How an antibody can grip an arginine-rich, greasy patch on a thioredoxin family protein

How does an antibody hold a surface that is crowded with positive charge and yet has a greasy patch in its middle? That is the problem posed by this site on a thioredoxin family protein from Actinomycetota. Acidic side chains can pair with its arginines, but they do nothing for the exposed tryptophan and leucine, and any stray positive charge on the antibody risks repulsion. The structures and binding outcomes described here all come from a structure prediction model; none was measured. The binder is an antibody Fv, with each chain numbered sequentially from its first residue.

Target sequence: MKAAQESVRAQVAKRSGKPALIFVGRKRSGPSRRMESLVAWVKVTQKKSLRVVDVDADTNPALVQKLGISMVPALVLVKNRRVLGRLEGRATGRQIDDLIRPHL

Starting binder, VH and VL: VH: QVQLQQSGPELVKPGASVKISCKASGYKFIHYEINWVKQRPGQGLEWIGRILPFNGKTNYSEKFKGKATLTADKSSSTAYMHLSSLTSVDSAVYFCARGGDFYDDEDIFDYWGQGTSVTVSS VL: DILLTQSPAILSVSPGERVSLSCRASQSVDNYLHWYQQRTNGSPRPLIKYATQSMSGIPSRFSGSGSGTDFTLNINSVESEDIADYFCQQTYDYDVTFGAGTKLELK

Structure prediction before any mutation:
Amino acid sequence: MKAAQESVRAQVAKRSGKPALIFVGRKRSGPSRRMESLVAWVKVTQKKSLRVVDVDADTNPALVQKLGISMVPALVLVKNRRVLGRLEGRATGRQIDDLIRPHL
Amino acid sequence: QVQLQQSGPELVKPGASVKISCKASGYKFIHYEINWVKQRPGQGLEWIGRILPFNGKTNYSEKFKGKATLTADKSSSTAYMHLSSLTSVDSAVYFCARGGDFYDDEDIFDYWGQGTSVTVSS
Amino acid sequence: DILLTQSPAILSVSPGERVSLSCRASQSVDNYLHWYQQRTNGSPRPLIKYATQSMSGIPSRFSGSGSGTDFTLNINSVESEDIADYFCQQTYDYDVTFGAGTKLELK
Repeated sequence: MKAAQESVRAQVAKRSGKPALIFVGRKRSGPSRRMESLVAWVKVTQKKSLRVVDVDADTNPALVQKLGISMVPALVLVKNRRVLGRLEGRATGRQIDDLIRPHL
Repeated sequence: QVQLQQSGPELVKPGASVKISCKASGYKFIHYEINWVKQRPGQGLEWIGRILPFNGKTNYSEKFKGKATLTADKSSSTAYMHLSSLTSVDSAVYFCARGGDFYDDEDIFDYWGQGTSVTVSS
Repeated sequence: DILLTQSPAILSVSPGERVSLSCRASQSVDNYLHWYQQRTNGSPRPLIKYATQSMSGIPSRFSGSGSGTDFTLNINSVESEDIADYFCQQTYDYDVTFGAGTKLELK
């Protein structure tokens, strides 16, 4: 029996002992592609402490609205369905570290 | 000192393929994107694509999808561009260039290779 | 793709003259606009990053200005070594693009 792939919405809503960093981006967007590299780095370096969920804004518009995102790319840090912080627009590695560090 | 050393000139027949190398030294190879740029004689610069050696992730200009394939070898600090199905419009000088440190969000191509001339002759 | 239009295409000058090179974007690139110098048979050399910030080691006679869609590279006293092609580049978009260049030549 094959397990069904977990949807992006289910991944965002998942209860966990770890916070989740939700990256909302858009395909073929310059600002989003730069953020992809930073998020990939965070995913590897914080694997034990943080979940990373990639969300495509164009294929998940309802989720983007539910998260209250007005600008893409965006990062939303959540734990147990509460928003702990967010960054909207293009961000630096330092800004991302400042977002996540207090909650690790 | 940062240096990007490219492989030498290529003279090839139509339909052939070439693989251009770009060996990096003087910095942490995996922390910087490598971009590839085409310049035909007397013409401007065309961006082909980029690769992040950290994870091998690539992004391509739509014009070069199917033409160019970018790879990187972390152990040798070398990036490669493979060009396939060459025709006369592919005759150009090809540059590799280092993008800024992705952690510091710098986008300028700060160091360039010397260029590799590819000539496609019938 | 974001089109970068450089003007003039060719600029003939004498040493000591002040020159301005224009780059206009087809849509806003915020400050993600960079300038390069390329001498004959050479590789591009970065001059100005993010519209206004001089690269290390660039002579002070070079400066950049603008944001959004209209950008300018200034050379306040041209020297003979400045004879080259000058390109603007935007890195705002997914696809990086360059202007066609301005050729700076001696009268």

On the target, Arg28, Arg33, Arg34, Arg90 and Arg94 supply the positive charge, Leu38, Trp41 and Val44 the greasy patch, and Glu36 and Asp97 some negative charge. In the starting model, VH Glu33 pairs with Arg33, VH Asp107 with Arg34, VH Asp105 with Arg90 and VL Asp95 with Arg28. VH Phe54 and Phe102 cover the greasy patch, while VH Tyr103 reaches Gly93, Arg94 and Asp97.

What happens if the third heavy-chain loop carries D101E and D105N together? VH Asp101 has no steady contact with the target, while VH Asp105 lies against Arg90 and forms a salt bridge with it. The candidate is a better predicted binder, and both mutations are carried forward. Glu101 still touches nothing steadily, and Asn105 now sits against Arg34 and Thr92. The contacts do not explain the gain, since a salt bridge has gone, and the pair leaves the credit unassigned.

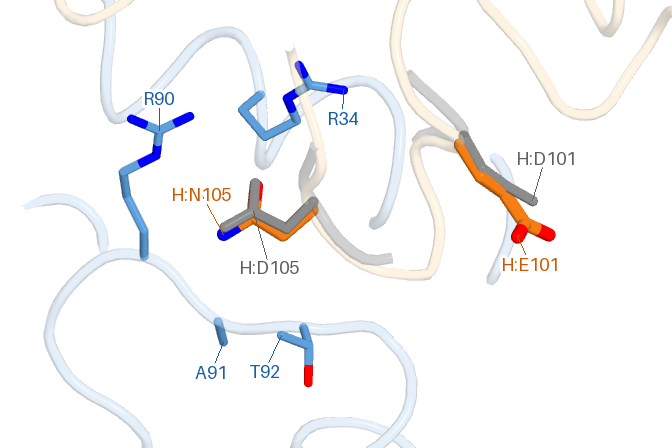
Close-up of VH D105N and D101E, old side chains gray, new ones orange, and target residues Arg34, Arg90, Ala91 and Thr92 blue. The close-ups each come from a single predicted structure, whose polar contacts are dashed; a bond that most other predictions lack is treated as absent in the text.

Next, can VH Tyr103 lose its hydroxyl through Y103F while N105D restores the acid? Tyr103 packs on Gly93, Arg94 and Asp97, hydrogen-bonds to Asp97 and shares a backbone pairing with Gly93; Asn105 touches Arg34 and Thr92. This combination is predicted to impair binding, so the current lead stays. Asp105 gains salt bridges with both Arg34 and Arg90, but Phe103 turns to Leu38 and Trp41, keeping only the backbone pairing with Gly93. A likely cost is that phenylalanine cannot hydrogen-bond to Asp97, though the two mutations are not separated.

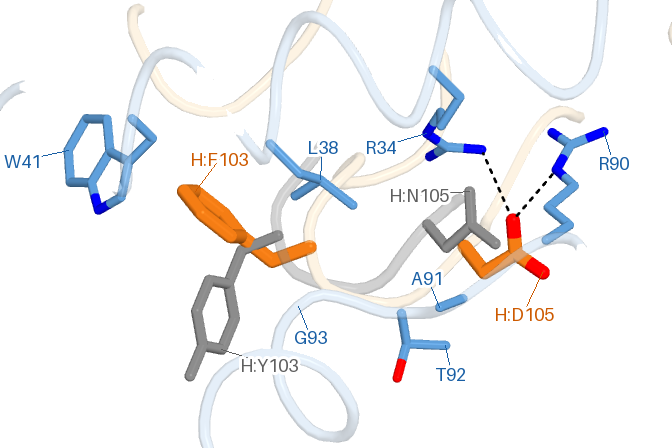
Close-up of VH Y103F and N105D with target residues Arg34, Leu38, Trp41, Arg90, Ala91, Thr92 and Gly93.

With so many arginines nearby, would an acid serve better than VL Tyr94? The mutation is Y94E in the third light-chain loop, where the tyrosine lies against Arg28, Ser29 and Arg33. The modelled interface deteriorates, and the lead is unchanged. Glu94 does form a salt bridge with Arg33 and touches Gly30, but contact with Arg28 and Ser29 is lost, and VH Leu52 lets go of Ser37. One ion pair probably does not repay the loss of a broad aromatic surface.

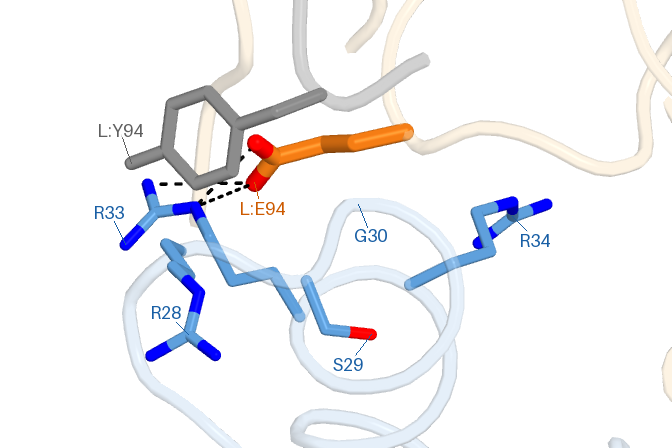
Close-up of VL Y94E with target residues Arg28, Ser29, Gly30, Arg33 and Arg34.

Does the greasy patch need an aromatic ring at VH 102, or will a smaller branched side chain do? F102I tests this where Phe102 rests on Leu38 and Trp41. The mutation is predicted to be beneficial, and Ile102 joins the lead. It touches the same two residues, while neighbouring Asn105 moves from Arg34 and Thr92 to Arg90, where its backbone forms a hydrogen bond. Isoleucine's smaller size may let the loop settle better while keeping the greasy contact.

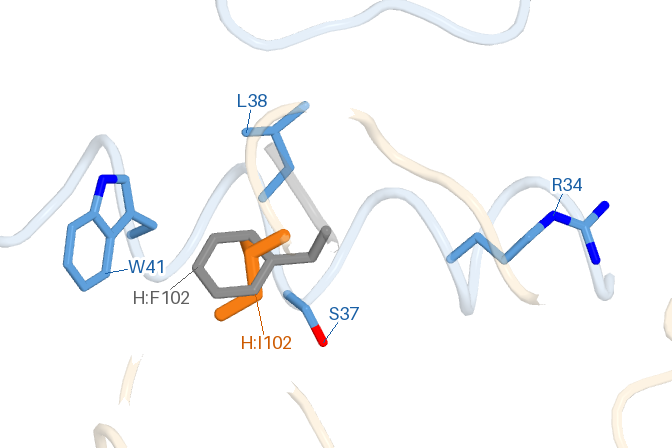
Close-up of VH F102I with target residues Arg34, Ser37, Leu38 and Trp41.

What if H31R in the first heavy-chain loop is paired with Y103F? VH His31 touches Trp41; VH Tyr103 holds Gly93, Arg94 and Asp97, now with side-chain hydrogen bonds to Asp97 and to the backbone of Arg94. The result is a poorer predicted binder, and neither mutation is kept. Arg31 still lies on Trp41, and Phe103 again shifts to Leu38 and Trp41, retaining its backbone pairing with Gly93. The lost polar contacts of Tyr103 may matter, as may the extra positive charge near a positive surface; the pair cannot say which.

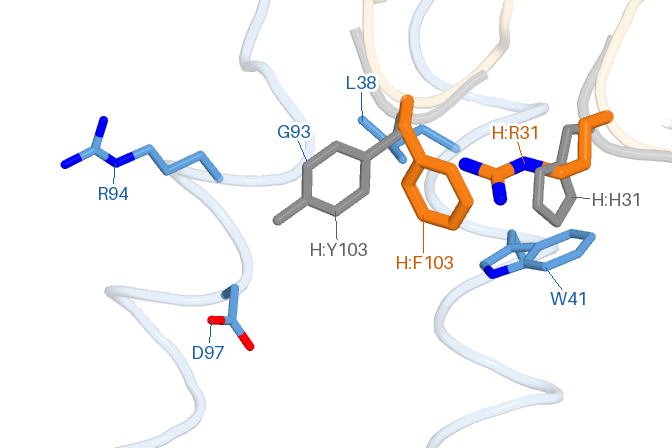
Close-up of VH Y103F and H31R with target residues Leu38, Trp41, Gly93, Arg94 and Asp97.

Could arginines on the light chain stack against this site? The candidate carries Y32R and Y94R in VL, replacing one tyrosine that touches Pro31 and another that lies on Arg28 and Arg33. It is predicted to impair binding, and the lead holds. Arg32 ends up against Arg90 and Arg94 against Arg33, each a pairing of like charges. Repulsion is the plain inference, although the share due to each mutation is unknown.

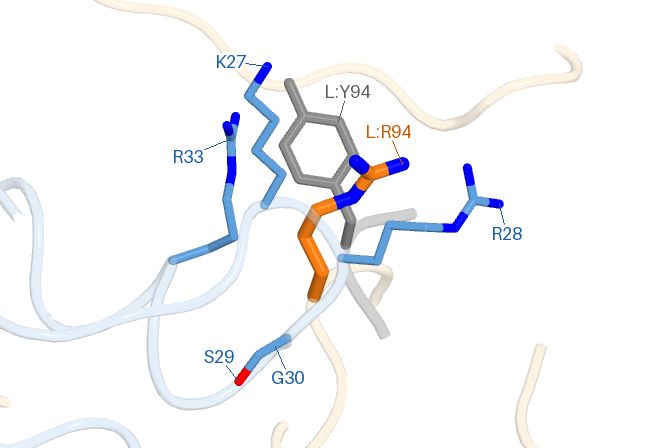
Close-up of VL Y94R with target residues Lys27, Arg28, Ser29, Gly30 and Arg33.

Can VH Tyr103 be replaced by a purely greasy side chain, Y103L, while VL D95P removes an acid? Tyr103 makes its usual contacts with Gly93, Arg94 and Asp97, and VL Asp95 has a salt bridge with Arg28. A large predicted loss follows, and both mutations are dropped. Leu103 touches Trp41 and keeps the backbone pairing with Gly93, whereas Pro95 has no steady contact. The candidate gives up both polar contacts and an ion pair, which together could account for the drop, but it cannot divide the blame.

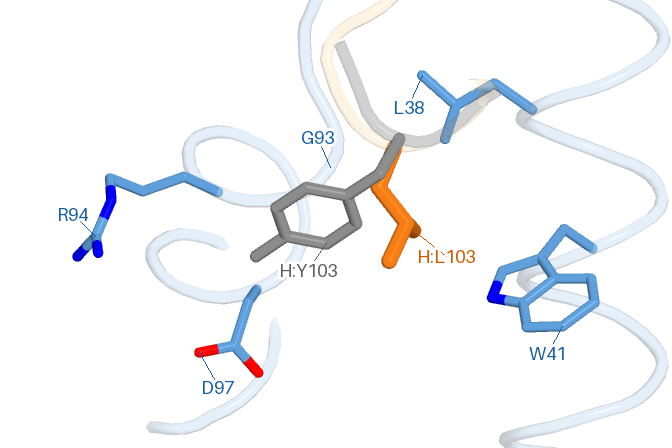
Close-up of VH Y103L with target residues Leu38, Trp41, Gly93, Arg94 and Asp97.

Does VL Y94E fare differently now that the lead has Ile102? Here Tyr94 lies on Arg28 and Arg33. The mutation is again predicted to be deleterious, and tyrosine stays. Glu94 pairs with Arg33 but leaves Arg28, and VH Asn105 and VL Tyr50 both come away from Arg90. As before, charge pairing seems a poor exchange for aromatic surface.

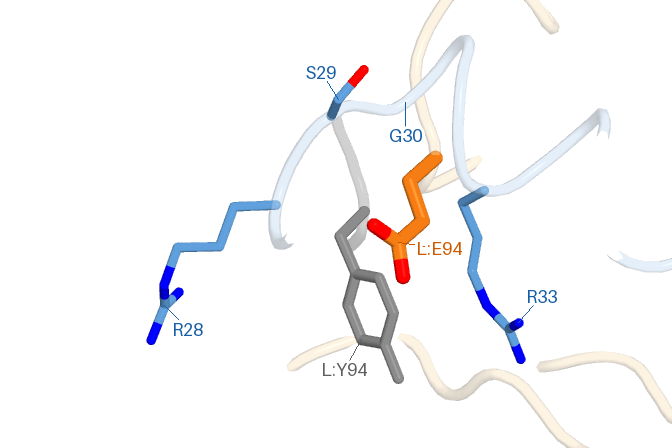
Close-up of VL Y94E, tried in the lead with Ile102, with target residues Arg28, Ser29, Gly30 and Arg33.

Suppose phenylalanine occupies two neighbouring positions, through I102F and Y103F in VH. Is more aromatic surface better? Ile102 covers Leu38 and Trp41, and Tyr103 reaches Gly93, Arg94 and Asp97. The modelled interface deteriorates badly, and the lead remains as it was. Phe102 touches the same pair as isoleucine did, while Phe103 moves to Trp41 and loses Arg94 and Asp97. Greasy surface is probably no substitute for the polar contacts at 103, and the bulk at 102 may add to the harm.

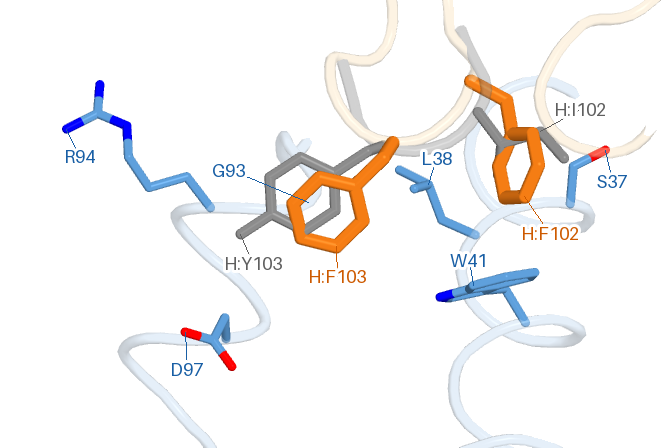
Close-up of VH Y103F and I102F with target residues Ser37, Leu38, Trp41, Gly93, Arg94 and Asp97.

How much does the side chain of VH Asn105 contribute? N105G removes it. In the lead, Asn105 packs on Leu38, Arg90 and Ala91; its side chain hydrogen-bonds to the backbone of Ala91, and its own backbone to Arg90. Glycine is predicted to impair binding, so asparagine stays. Gly105 has no steady contact, and a new salt bridge from VH Asp107 to Arg90 does not make up for it. The simplest inference is that the amide's contacts are useful.

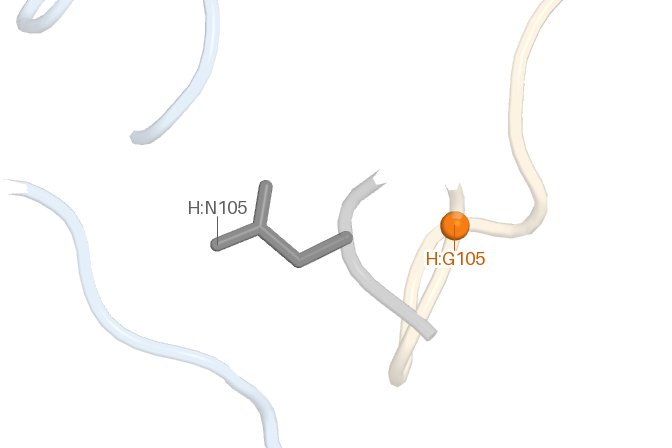
Close-up of VH N105G, with the old binder laid onto the new pose and no target residue close enough to be drawn.

Would a larger, aromatic side chain suit VH 52, in the second heavy-chain loop? L52F replaces a leucine that touches Ser37. The candidate is a better predicted binder, and Phe52 enters the lead. It still touches only Ser37, while salt bridges from VH Lys57 to Glu36 and from VL Asp95 to Arg28 disappear. Extra aromatic surface may help, but the listed contacts do not show how.

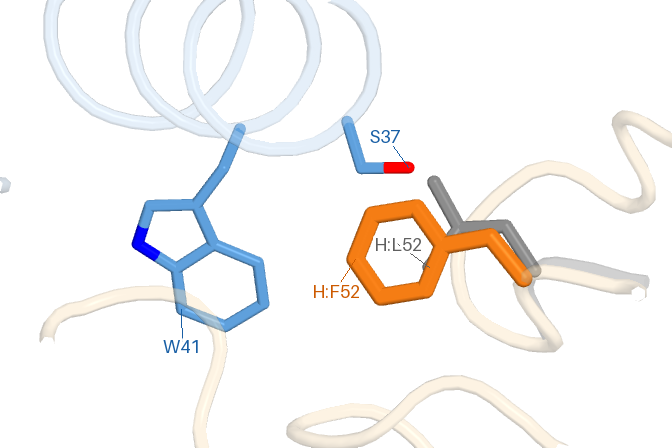
Close-up of VH L52F with target residues Ser37 and Trp41.

With Phe52 in place, is phenylalanine welcome again at VH 102? I102F alone asks this, where Ile102 rests on Ser37 and Leu38. The answer is a predicted loss, and isoleucine is retained. Phe102 adds contact with Trp41, Asn105 hydrogen-bonds to Arg34, and the two salt bridges just lost return. A longer contact list therefore does not guarantee a better prediction; the larger ring may simply fit less well.

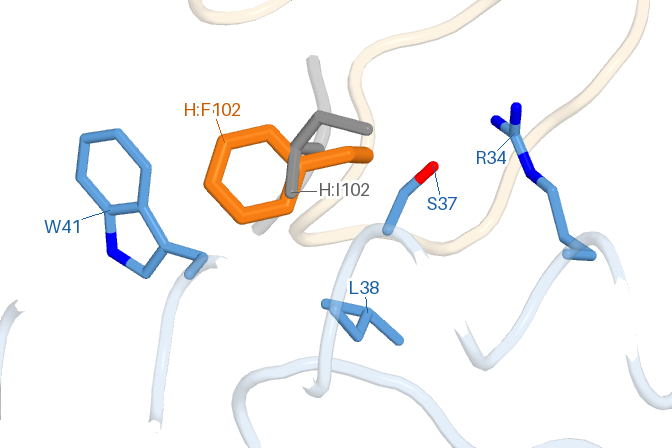
Close-up of VH I102F with target residues Arg34, Ser37, Leu38 and Trp41.

What if an acid replaces VH Tyr103 near Arg94, while proline replaces an acid further along the loop? The mutations are Y103D and D107P. Tyr103 holds Gly93, Arg94 and Asp97, and Asp107 forms salt bridges with Arg34 and Arg90. The pair is predicted to be strongly deleterious, and neither is adopted. Asp103 keeps only the backbone pairing with Gly93, and Pro107 makes little more than a glancing contact with Arg34. Loss of the aromatic ring and of two ion pairs is a reasonable explanation, with the shares unresolved.

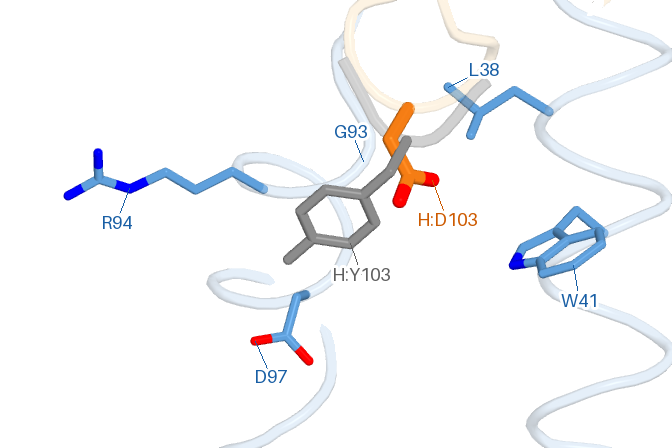
Close-up of VH Y103D with target residues Leu38, Trp41, Gly93, Arg94 and Asp97.

Can histidine, a ring that is also polar, stand in for VH Tyr103? Y103H gives up the tyrosine's contacts with Arg94 and Asp97. It is predicted to be neutral, so the lead keeps its tyrosine. His103 moves to Leu38 and Trp41, hydrogen-bonds to Trp41 and keeps its contact and backbone pairing with Gly93. An aromatic ring with polar capacity may suffice here, which means the Asp97 contact is not indispensable.

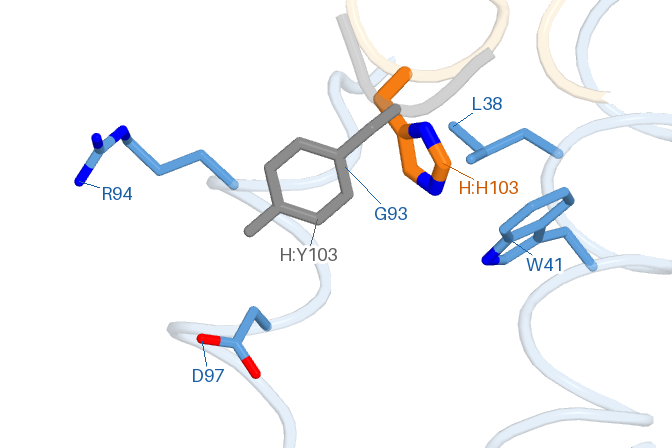
Close-up of VH Y103H with target residues Leu38, Trp41, Gly93, Arg94 and Asp97.

Finally, would more reach towards Trp41 help, with H31Y and I102M together in VH? His31 only grazes Trp41, and Ile102 rests on Ser37 and Leu38. The candidate is a poorer predicted binder, and both mutations are set aside. Tyr31 and Met102 do each gain contact with Trp41, but Asn105 loses Leu38. The added contacts do not explain the loss, and the two changes are not separated.

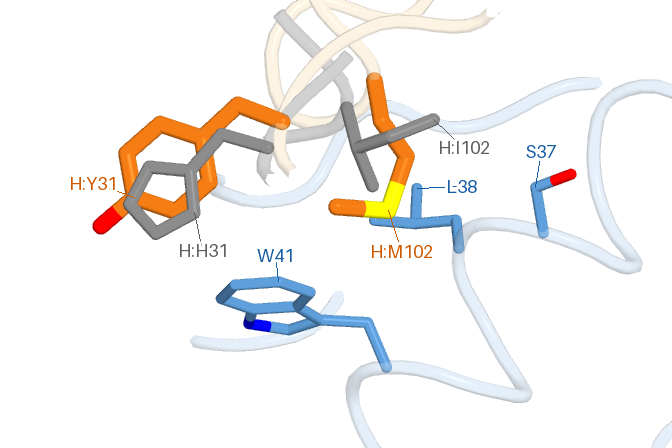
Close-up of VH I102M and H31Y with target residues Ser37, Leu38 and Trp41.

The best design is therefore the lead with VH L52F, D101E, F102I and D105N, and it is predicted to be a far better binder than the start.

Final binder, VH and VL: VH: QVQLQQSGPELVKPGASVKISCKASGYKFIHYEINWVKQRPGQGLEWIGRIFPFNGKTNYSEKFKGKATLTADKSSSTAYMHLSSLTSVDSAVYFCARGGEIYDNEDIFDYWGQGTSVTVSS VL: DILLTQSPAILSVSPGERVSLSCRASQSVDNYLHWYQQRTNGSPRPLIKYATQSMSGIPSRFSGSGSGTDFTLNINSVESEDIADYFCQQTYDYDVTFGAGTKLELK

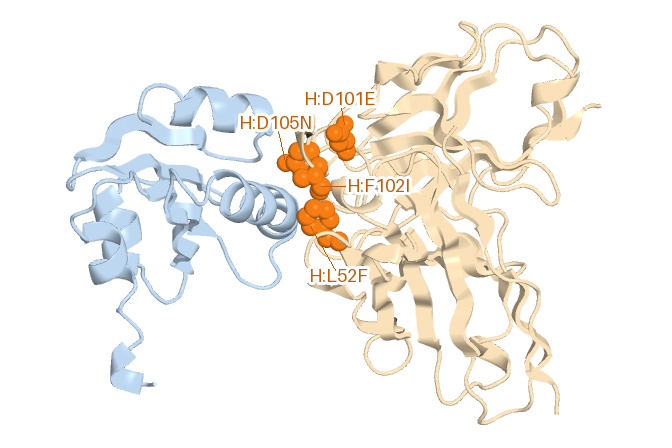
The whole final complex, target pale blue and binder pale orange, with the side chains that differ from the start shown as orange spheres.

What, then, do the predictions favor against this target? At VH 102, a compact greasy side chain: isoleucine outranks phenylalanine in both direct comparisons, and methionine was tried only alongside another change. At VH 52, phenylalanine is preferred to leucine. At VH 103, a ring with polar capacity: tyrosine and histidine rank alike, while phenylalanine, leucine and aspartate appear only in losing pairs. At VH 105, asparagine is favored over glycine, while its advantage over aspartate is less certain because other changes came along. At VL 94, tyrosine is favored over glutamate, and arginine also lost, though in a pair. Acids at VH 33 and VH 107 pair with the arginines in the final model; replacing Asp107 was tested only in a poor pair, and Glu33 never. The things to avoid are added arginines facing the target's own, aromatic surface traded for a single salt bridge, and the assumption that more contacts mean better predicted binding.